User: How does a binder grip a mostly helical surface where aromatic rings lie among charged side chains, when covering the rings can also take water away from the charges? My target is a DUF4911 domain-containing protein from a Deltaproteobacteria bacterium, and the binder is a nanobody.

Target: MTKDPTSNKNHPPREIWVLCKVPREEIFYMRYNLEAYEGVGIPTTLPGREGLVKVITTEEQRKELEEILIAFADDISLEIIEWGAND

Starting nanobody: QVQLVESGGGLVQAGGSLRLSCAASGYTSSIDLIGWFRQAPGKEREGVAAMSWNGDIKLYADSVKGRFTISRDKGKNTVYLQMDSLKPEDTATYYCAAYERRGRFSKAQHWGQGTQVTVSS

The predicted pose of the binder on its target:
Amino acid sequence: MTKDPTSNKNHPPREIWVLCKVPREEIFYMRYNLEAYEGVGIPTTLPGREGLVKVITTEEQRKELEEILIAFADDISLEIIEWGAND
Amino acid sequence: QVQLVESGGGLVQAGGSLRLSCAASGYTSSIDLIGWFRQAPGKEREGVAAMSWNGDIKLYADSVKGRFTISRDKGKNTVYLQMDSLKPEDTATYYCAAYERRGRFSKAQHWGQGTQVTVSS
């Protein structure tokens, strides 16, 4: 499949996203800490719902972002829901 | 130990303005992020606006962008929330909160007792 990241050796980094569930009162602290890793992920809150945050990143930065999110999980009750890509 | 005291709440008509103040005292050198949260009856507490203690980063909820401004006097331990173009849906108890970094992502949270903002239609 041409959208499969594993087949994309020499193309520009493909944008991907991760959906996270975070208590509403922790979202600002999550956003604040992601600013320290400029370019690793851009958090976007989803309209009208309950601590869902989509973080936009690239295939190249997925591993670094995931490590950061796992480090958050113990402090801000962050749950990684799913990873995906825009087609 | 950080203590936070809010002031400036009150009753205001829709379209009006209020300025909230949060005086931080005690050991404030560890504050990393400070800001404002609000809670309306029957709703979860939500972030309104926050800023880094050094002033480099400011964050706003989408519902208040363009209407609310967070600021801080660097020579004082007071944080302000200027609220313009107020709407009835802004009615809530507004809390000041400070985040003290303890590790890379570990933190301690400090909360004020809150100040009431009521916006009449």
């Amino acid at each position: 499949m041409t959208k499969d990241p594993t087949s994309n050796k020499n193309h520009p980094p493909r944008e991907i996203w991760v959906l996270c569930k975070v208590p509403r009162e922790e979202i600002f602290y999550m956003r604040y800490n992601l600013e320290a890793y400029e370019g690793v992920g851009i958090p976007t809150t989803l309209p009208g719902r309950e601590g869902l945050v989509k973080v936009i990143t690239t295939e190249e930065q997925r591993k670094e972002l995931e490590e950061i999110l796992i480090a958050f999980a113990d402090d801000i009750s962050l749950e990684i829901i799913e990873w995906g890509a825009n087609d | 130990q950080v203590q936070l005291v809010e002031s400036g709440g009150g009753l205001v008509q829709a379209g009006g303005s209020l300025r909230l103040s949060c005086a931080a005292s005690g050991y404030t050198s560890s504050i990393d992020l400070i800001g404002w949260f609000r809670q309306a009856p029957g709703k979860e507490r939500e972030g309104v606006a926050a800023m880094s203690w050094n002033g480099d980063i400011k964050l706003y909820a989408d519902s208040v962008k363009g209407r609310f401004t967070i600021s801080r006097d660097k020579g004082k331990n007071t944080v302000y929330l200027q609220m313009d173009s107020l709407k009835p849906e802004d009615t809530a108890t507004y809390y000041c909160a400070a985040y003290e970094r303890r590790g890379r992502f570990s933190k301690a949270q400090h909360w004020g007792q809150g100040t009431q903002v009521t916006v009449s239609s």

Reply: In general, rings need close-fitting neighbours and buried charges need polar partners. The structures and binding effects here are model predictions, so experiments might show something different. Each mutant is compared with the parent, the best design so far. Numbering is sequential along each chain and follows no antibody scheme.

User: What does K107N do in the binder's CDR3 loop?

Reply: The modelled interface improves, and this mutant becomes the parent. The lysine forms a salt bridge with target E26, lies against Y29 and hydrogen-bonds to the backbone of D75. Asparagine gives up the salt bridge but keeps Y29, and bonds to D75 through both side chain and backbone. A short, neutral amide may fit better here, though contacts also shift elsewhere, with binder D32 reaching target Y37 and binder L33 meeting target F28.

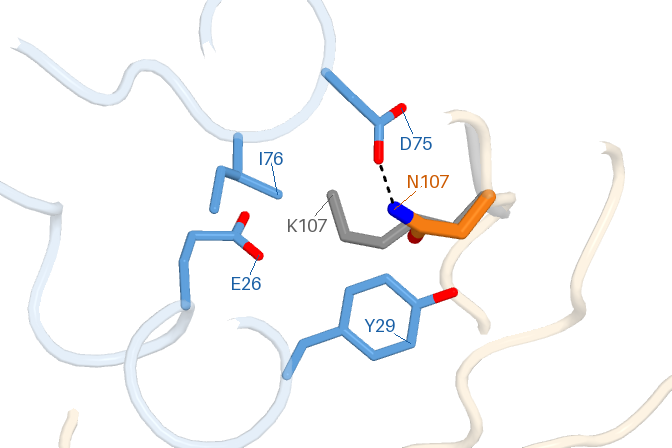
K107N near target E26, Y29, D75 and I76, with the old side chain gray, the new one orange and target residues blue. Throughout, dashed lines are the polar contacts of just the one model drawn; the description keeps to bonds found in a majority of the models.

User: And I57L, in CDR2?

Reply: It ranks higher and is carried forward. Isoleucine touches target Y32 and A36, whereas leucine touches only Y32, and binder D32 loses its hydrogen bonds to target Y32 and Y37. Moving the side chain's branch point may ease the fit, but the contacts alone don't explain the gain.

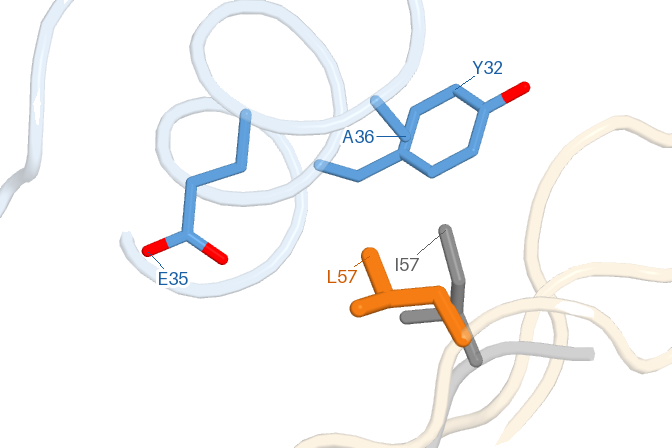
I57L beside target Y32, E35 and A36.

User: How does S106K fare in CDR3?

Reply: Computed binding goes down sharply, so serine stays. Either residue only grazes target D75. Next door, however, binder N107 loses its backbone hydrogen bond to target D75 while gaining a bond to Y29. The long lysine may disturb the loop, and it forms no salt bridge in return.

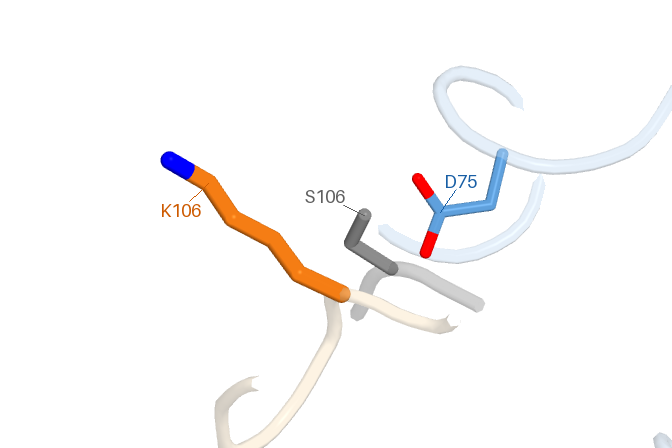
S106K next to target D75.

User: What about its neighbour, with F105K?

Reply: This mutant is far inferior by the score and is dropped. The phenylalanine rests on target I68, A71 and F72, a nonpolar patch on a helix. With lysine, the binder has no reliable predicted placement. A charged tip is probably a poor substitute for a ring on that patch.

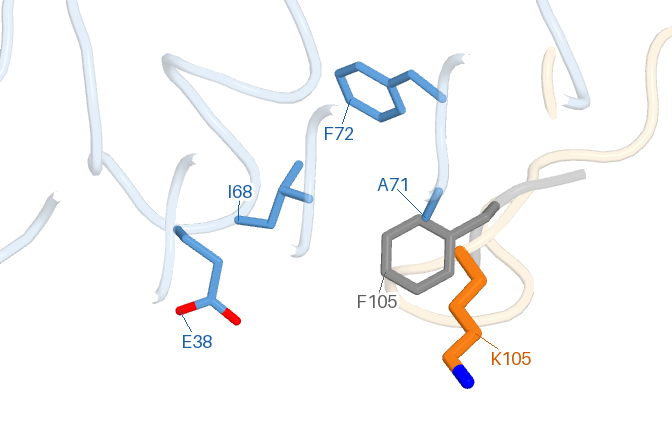
F105K with target E38, I68, A71 and F72.

User: What happens with Y99I, also in CDR3?

Reply: The modelled interface deteriorates badly, and the parent stands. Tyrosine hydrogen-bonds to target E26 and the backbone of E25 while leaning on Y29. The isoleucine complex is too uncertain to describe, but this side chain has neither a hydroxyl nor a ring, which plausibly accounts for the loss.

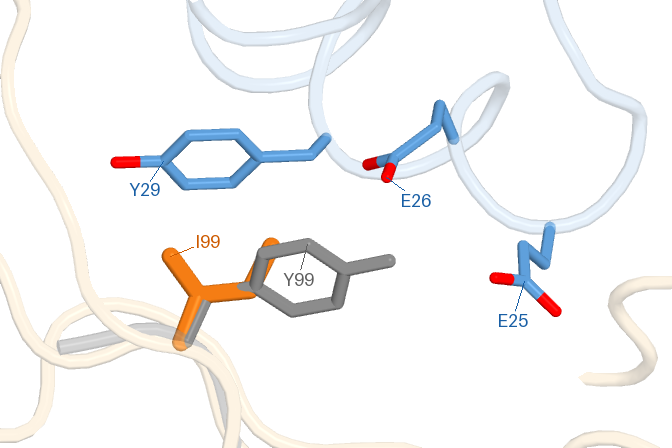
Y99I laid onto the parent's pose, with target E25, E26 and Y29.

User: And Q109L, toward the end of that loop?

Reply: It is predicted to strengthen binding, and joins K107N/I57L in the parent. Glutamine's hydrogen bond to target E26 gives way to leucine packing against E25. Binder D32 gains contact with target Y29, and binder L57 with target E35, although framework salt bridges to target R24 and E25 disappear. Glutamate has a hydrocarbon stem below its charge, which may be what suits leucine.

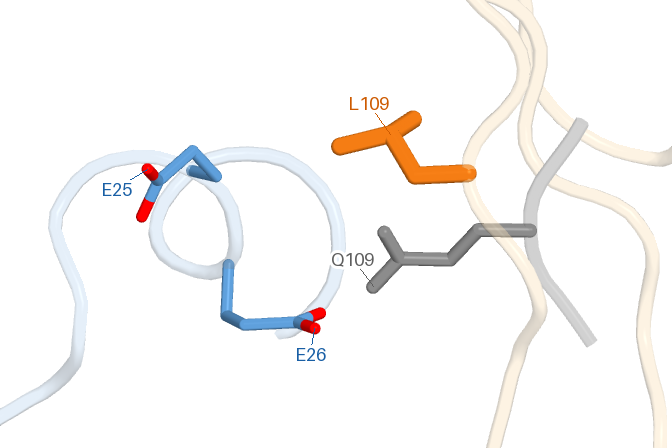
Q109L beside target E25 and E26.

User: What does D32Y do in CDR1?

Reply: It ranks far lower and is set aside. The binder's aspartate hydrogen-bonds to target Y29 and sits against both Y29 and Y32 of the target. No trustworthy arrangement emerges for the mutant. Another large ring may crowd those tyrosines while removing a short polar link.

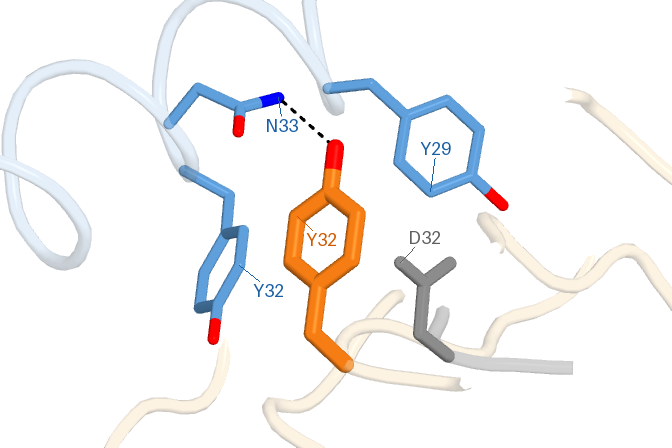
Binder D32Y among target Y29, Y32 and N33.

User: How about L57N in CDR2?

Reply: Computed binding is essentially unchanged, and the parent keeps leucine. Leucine lies against target Y32 and E35, while asparagine holds on to Y32 and hydrogen-bonds to E35. The new bond may roughly repay the lost nonpolar contact.

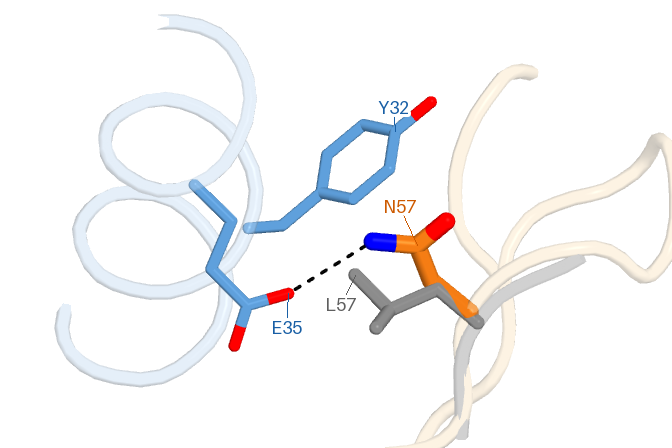
L57N with target Y32 and E35.

User: What comes of F105V in CDR3?

Reply: It is predicted to weaken binding greatly, so phenylalanine remains. In this parent the ring spans target N33, Y37, I68, A71, F72 and D75, and the residue makes a backbone hydrogen bond to D75. Valine reaches only F72 and D75, and binder R104 loses its hold on target E67 and A71. Being nonpolar is apparently not enough without the size to cover the patch.

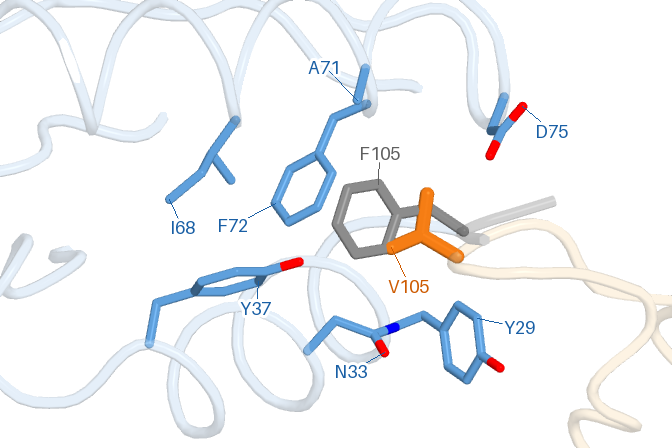
F105V amid target N33, Y37, I68, A71, F72 and D75.

User: And L57M in CDR2?

Reply: It ranks about level with the parent and isn't adopted. Methionine meets target Y32 and E35 just as leucine does. Together with the asparagine result, this suggests a position that accepts varied chemistry.

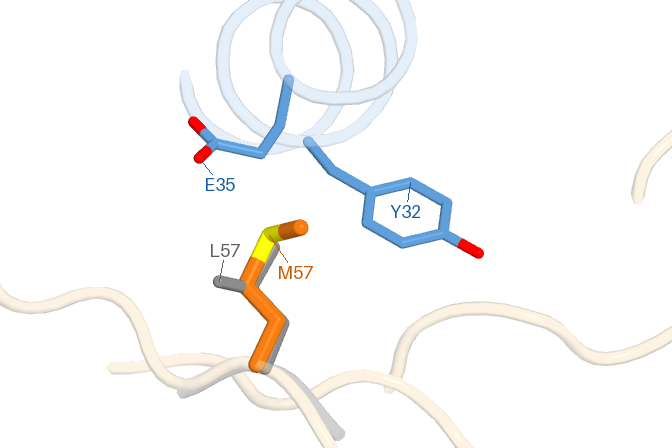
L57M alongside target Y32 and E35.

User: What does Y99R do in CDR3?

Reply: Computed binding falls steeply, and tyrosine is retained. The parent's residue bonds to the backbone of target E25 and presses on Y29, while the arginine mutant cannot be placed with confidence. Despite the nearby target glutamates, a flexible, positive side chain seems unable to replace a rigid ring with a hydroxyl at its tip.

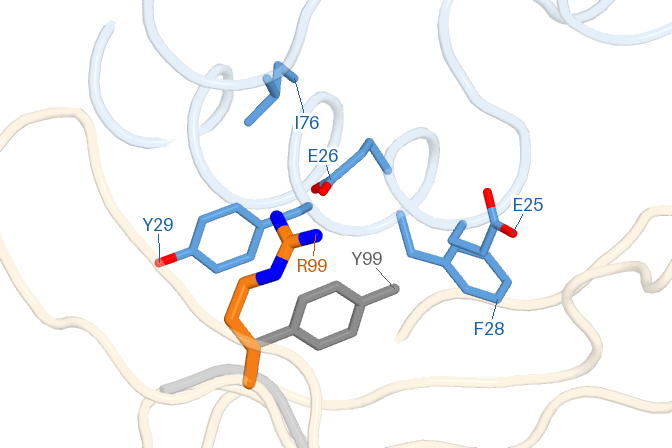
Y99R laid onto the parent's pose, with target E25, E26, F28, Y29 and I76.

User: How does R104W fare in the same loop?

Reply: The modelled interface deteriorates, so arginine stays. It forms a salt bridge with target E67, hydrogen-bonds to Y37 and touches A71. Tryptophan merely brushes target D75, and binder F105 loses contact with target I68. Arginine's reach and charge probably suit this polar rim of the nonpolar patch.

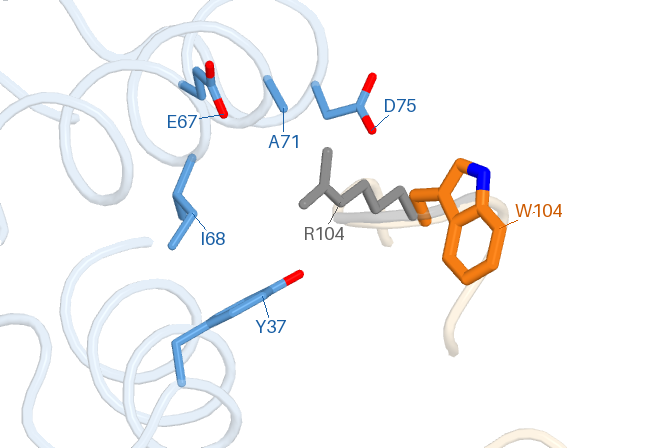
R104W with target Y37, E67, I68, A71 and D75.

User: What about L59V in CDR2?

Reply: It is inferior by the score and is not kept. Leucine contacts target F28, R31 and Y32. The shorter valine no longer reaches Y32, and the backbone hydrogen bond from binder Y60 to target R31 also goes. Leucine's extra length appears to matter.

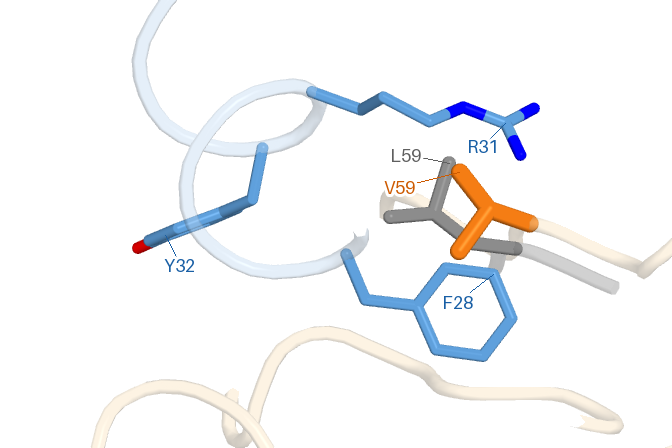
L59V beside target F28, R31 and Y32.

User: And D32L in CDR1?

Reply: This mutant ranks far below the parent, which keeps aspartate. Leucine still touches target Y32 but loses both the packing and the hydrogen bond with Y29, and binder Y60 loses its bond to target R31. Since leucine is branched much like aspartate, polarity probably matters here as well as size.

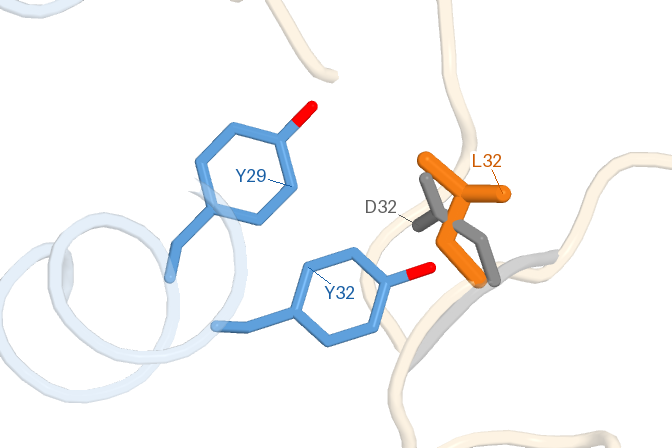
Binder D32L near target Y29 and Y32.

User: What happens with R101K in CDR3?

Reply: Predicted binding holds about steady, and the parent is unchanged. Arginine and lysine each only skim target Y29, so exchanging one positive side chain for another seems to put little at stake.

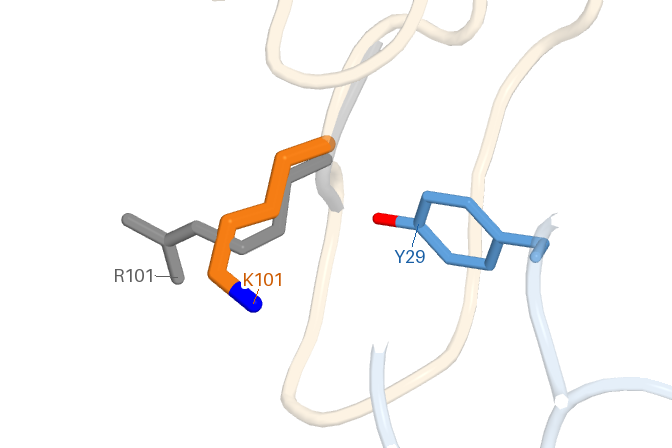
R101K next to target Y29.

User: How about S52G in CDR2?

Reply: The two designs are comparable by the score, and serine stays. Serine rests against target Y32, which glycine hardly reaches, but binder D32 gains a backbone hydrogen bond to that tyrosine. The changes may offset each other.

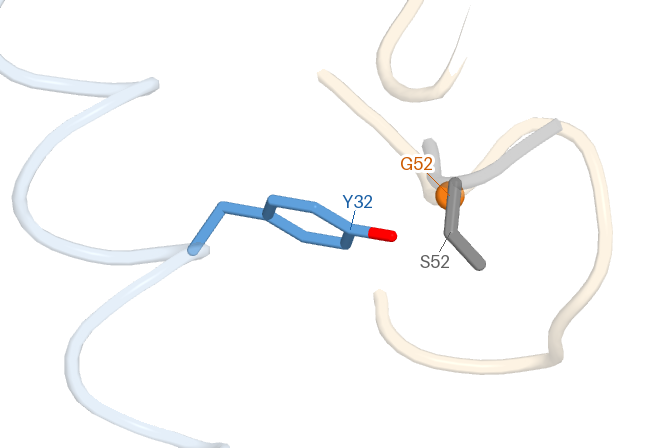
S52G beside target Y32.

User: What does A50M do in that loop?

Reply: The modelled interface is about as good as before, and the edit is left out. Both alanine and methionine touch target F28. There seems to be room for the longer side chain, but it finds no additional partner.

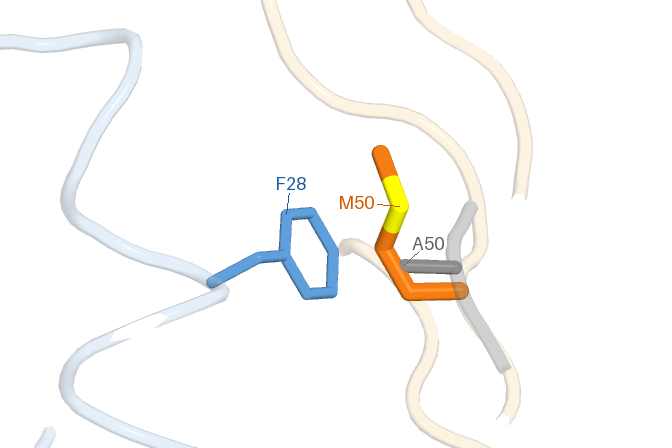
A50M with target F28.

User: And Y99V in CDR3?

Reply: It is predicted to weaken binding severely, so the parent stands. Tyrosine supplies a hydrogen bond to the backbone of target E25 and contact with Y29, whereas valine yields no dependable model of the complex. As with isoleucine and arginine, the likely cause is losing the ring and hydroxyl, though these mutants don't separate the two.

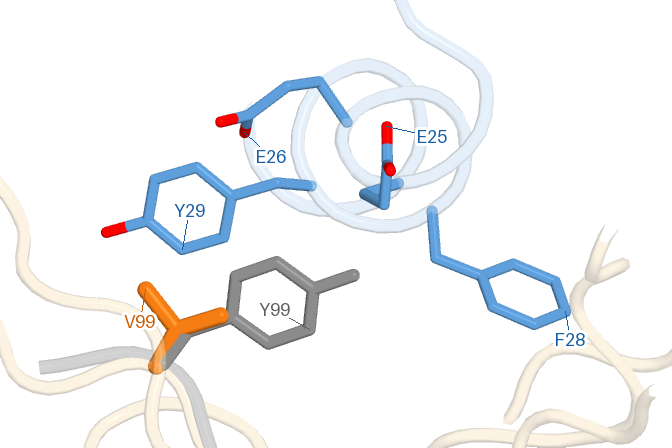
Y99V laid onto the parent's pose, with target E25, E26, F28 and Y29.

User: Which design is best overall?

Reply: The one carrying K107N/I57L/Q109L. It ranks far higher than the starting nanobody, and its interface is predicted with confidence.

Its sequence: QVQLVESGGGLVQAGGSLRLSCAASGYTSSIDLIGWFRQAPGKEREGVAAMSWNGDLKLYADSVKGRFTISRDKGKNTVYLQMDSLKPEDTATYYCAAYERRGRFSNALHWGQGTQVTVSS

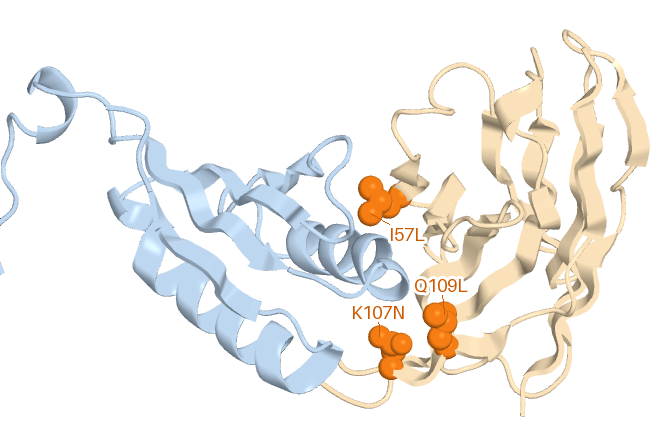
The whole final complex, with the target pale blue, the binder pale orange and the side chains that differ from the start as orange spheres.

User: So what does this target want from a binder?

Reply: The predictions favor aromatic anchors in CDR3. Binder F105 covers the target's I68, A71 and F72 patch, while binder Y99 lies against target Y29 and bonds to the backbone of E25. They also favor a small polar residue, aspartate among those tried, at binder position 32, facing target Y29 and Y32.

Around these, binder R104 pairs with target E67, and binder L59 has the length to span target F28, R31 and Y32. Leucine is preferred to glutamine at binder position 109, against target E25. Serine at binder 106 and asparagine at 107 each outrank lysine. In the final model that asparagine bonds to target E26 instead of D75, so its exact partner is uncertain. Binder position 57 takes leucine, methionine or asparagine about equally, with leucine ahead of isoleucine, and positions 50, 52 and 101 tolerate the edits tried.

The predictions argue against replacing either aromatic anchor, shortening binder L59, trading binder R104 for tryptophan, or putting a larger, more hydrophobic residue at binder position 32. They also discourage adding positive charge simply because the site is rich in acidic residues: at binder positions 99, 105 and 106, it sharply lowers computed binding.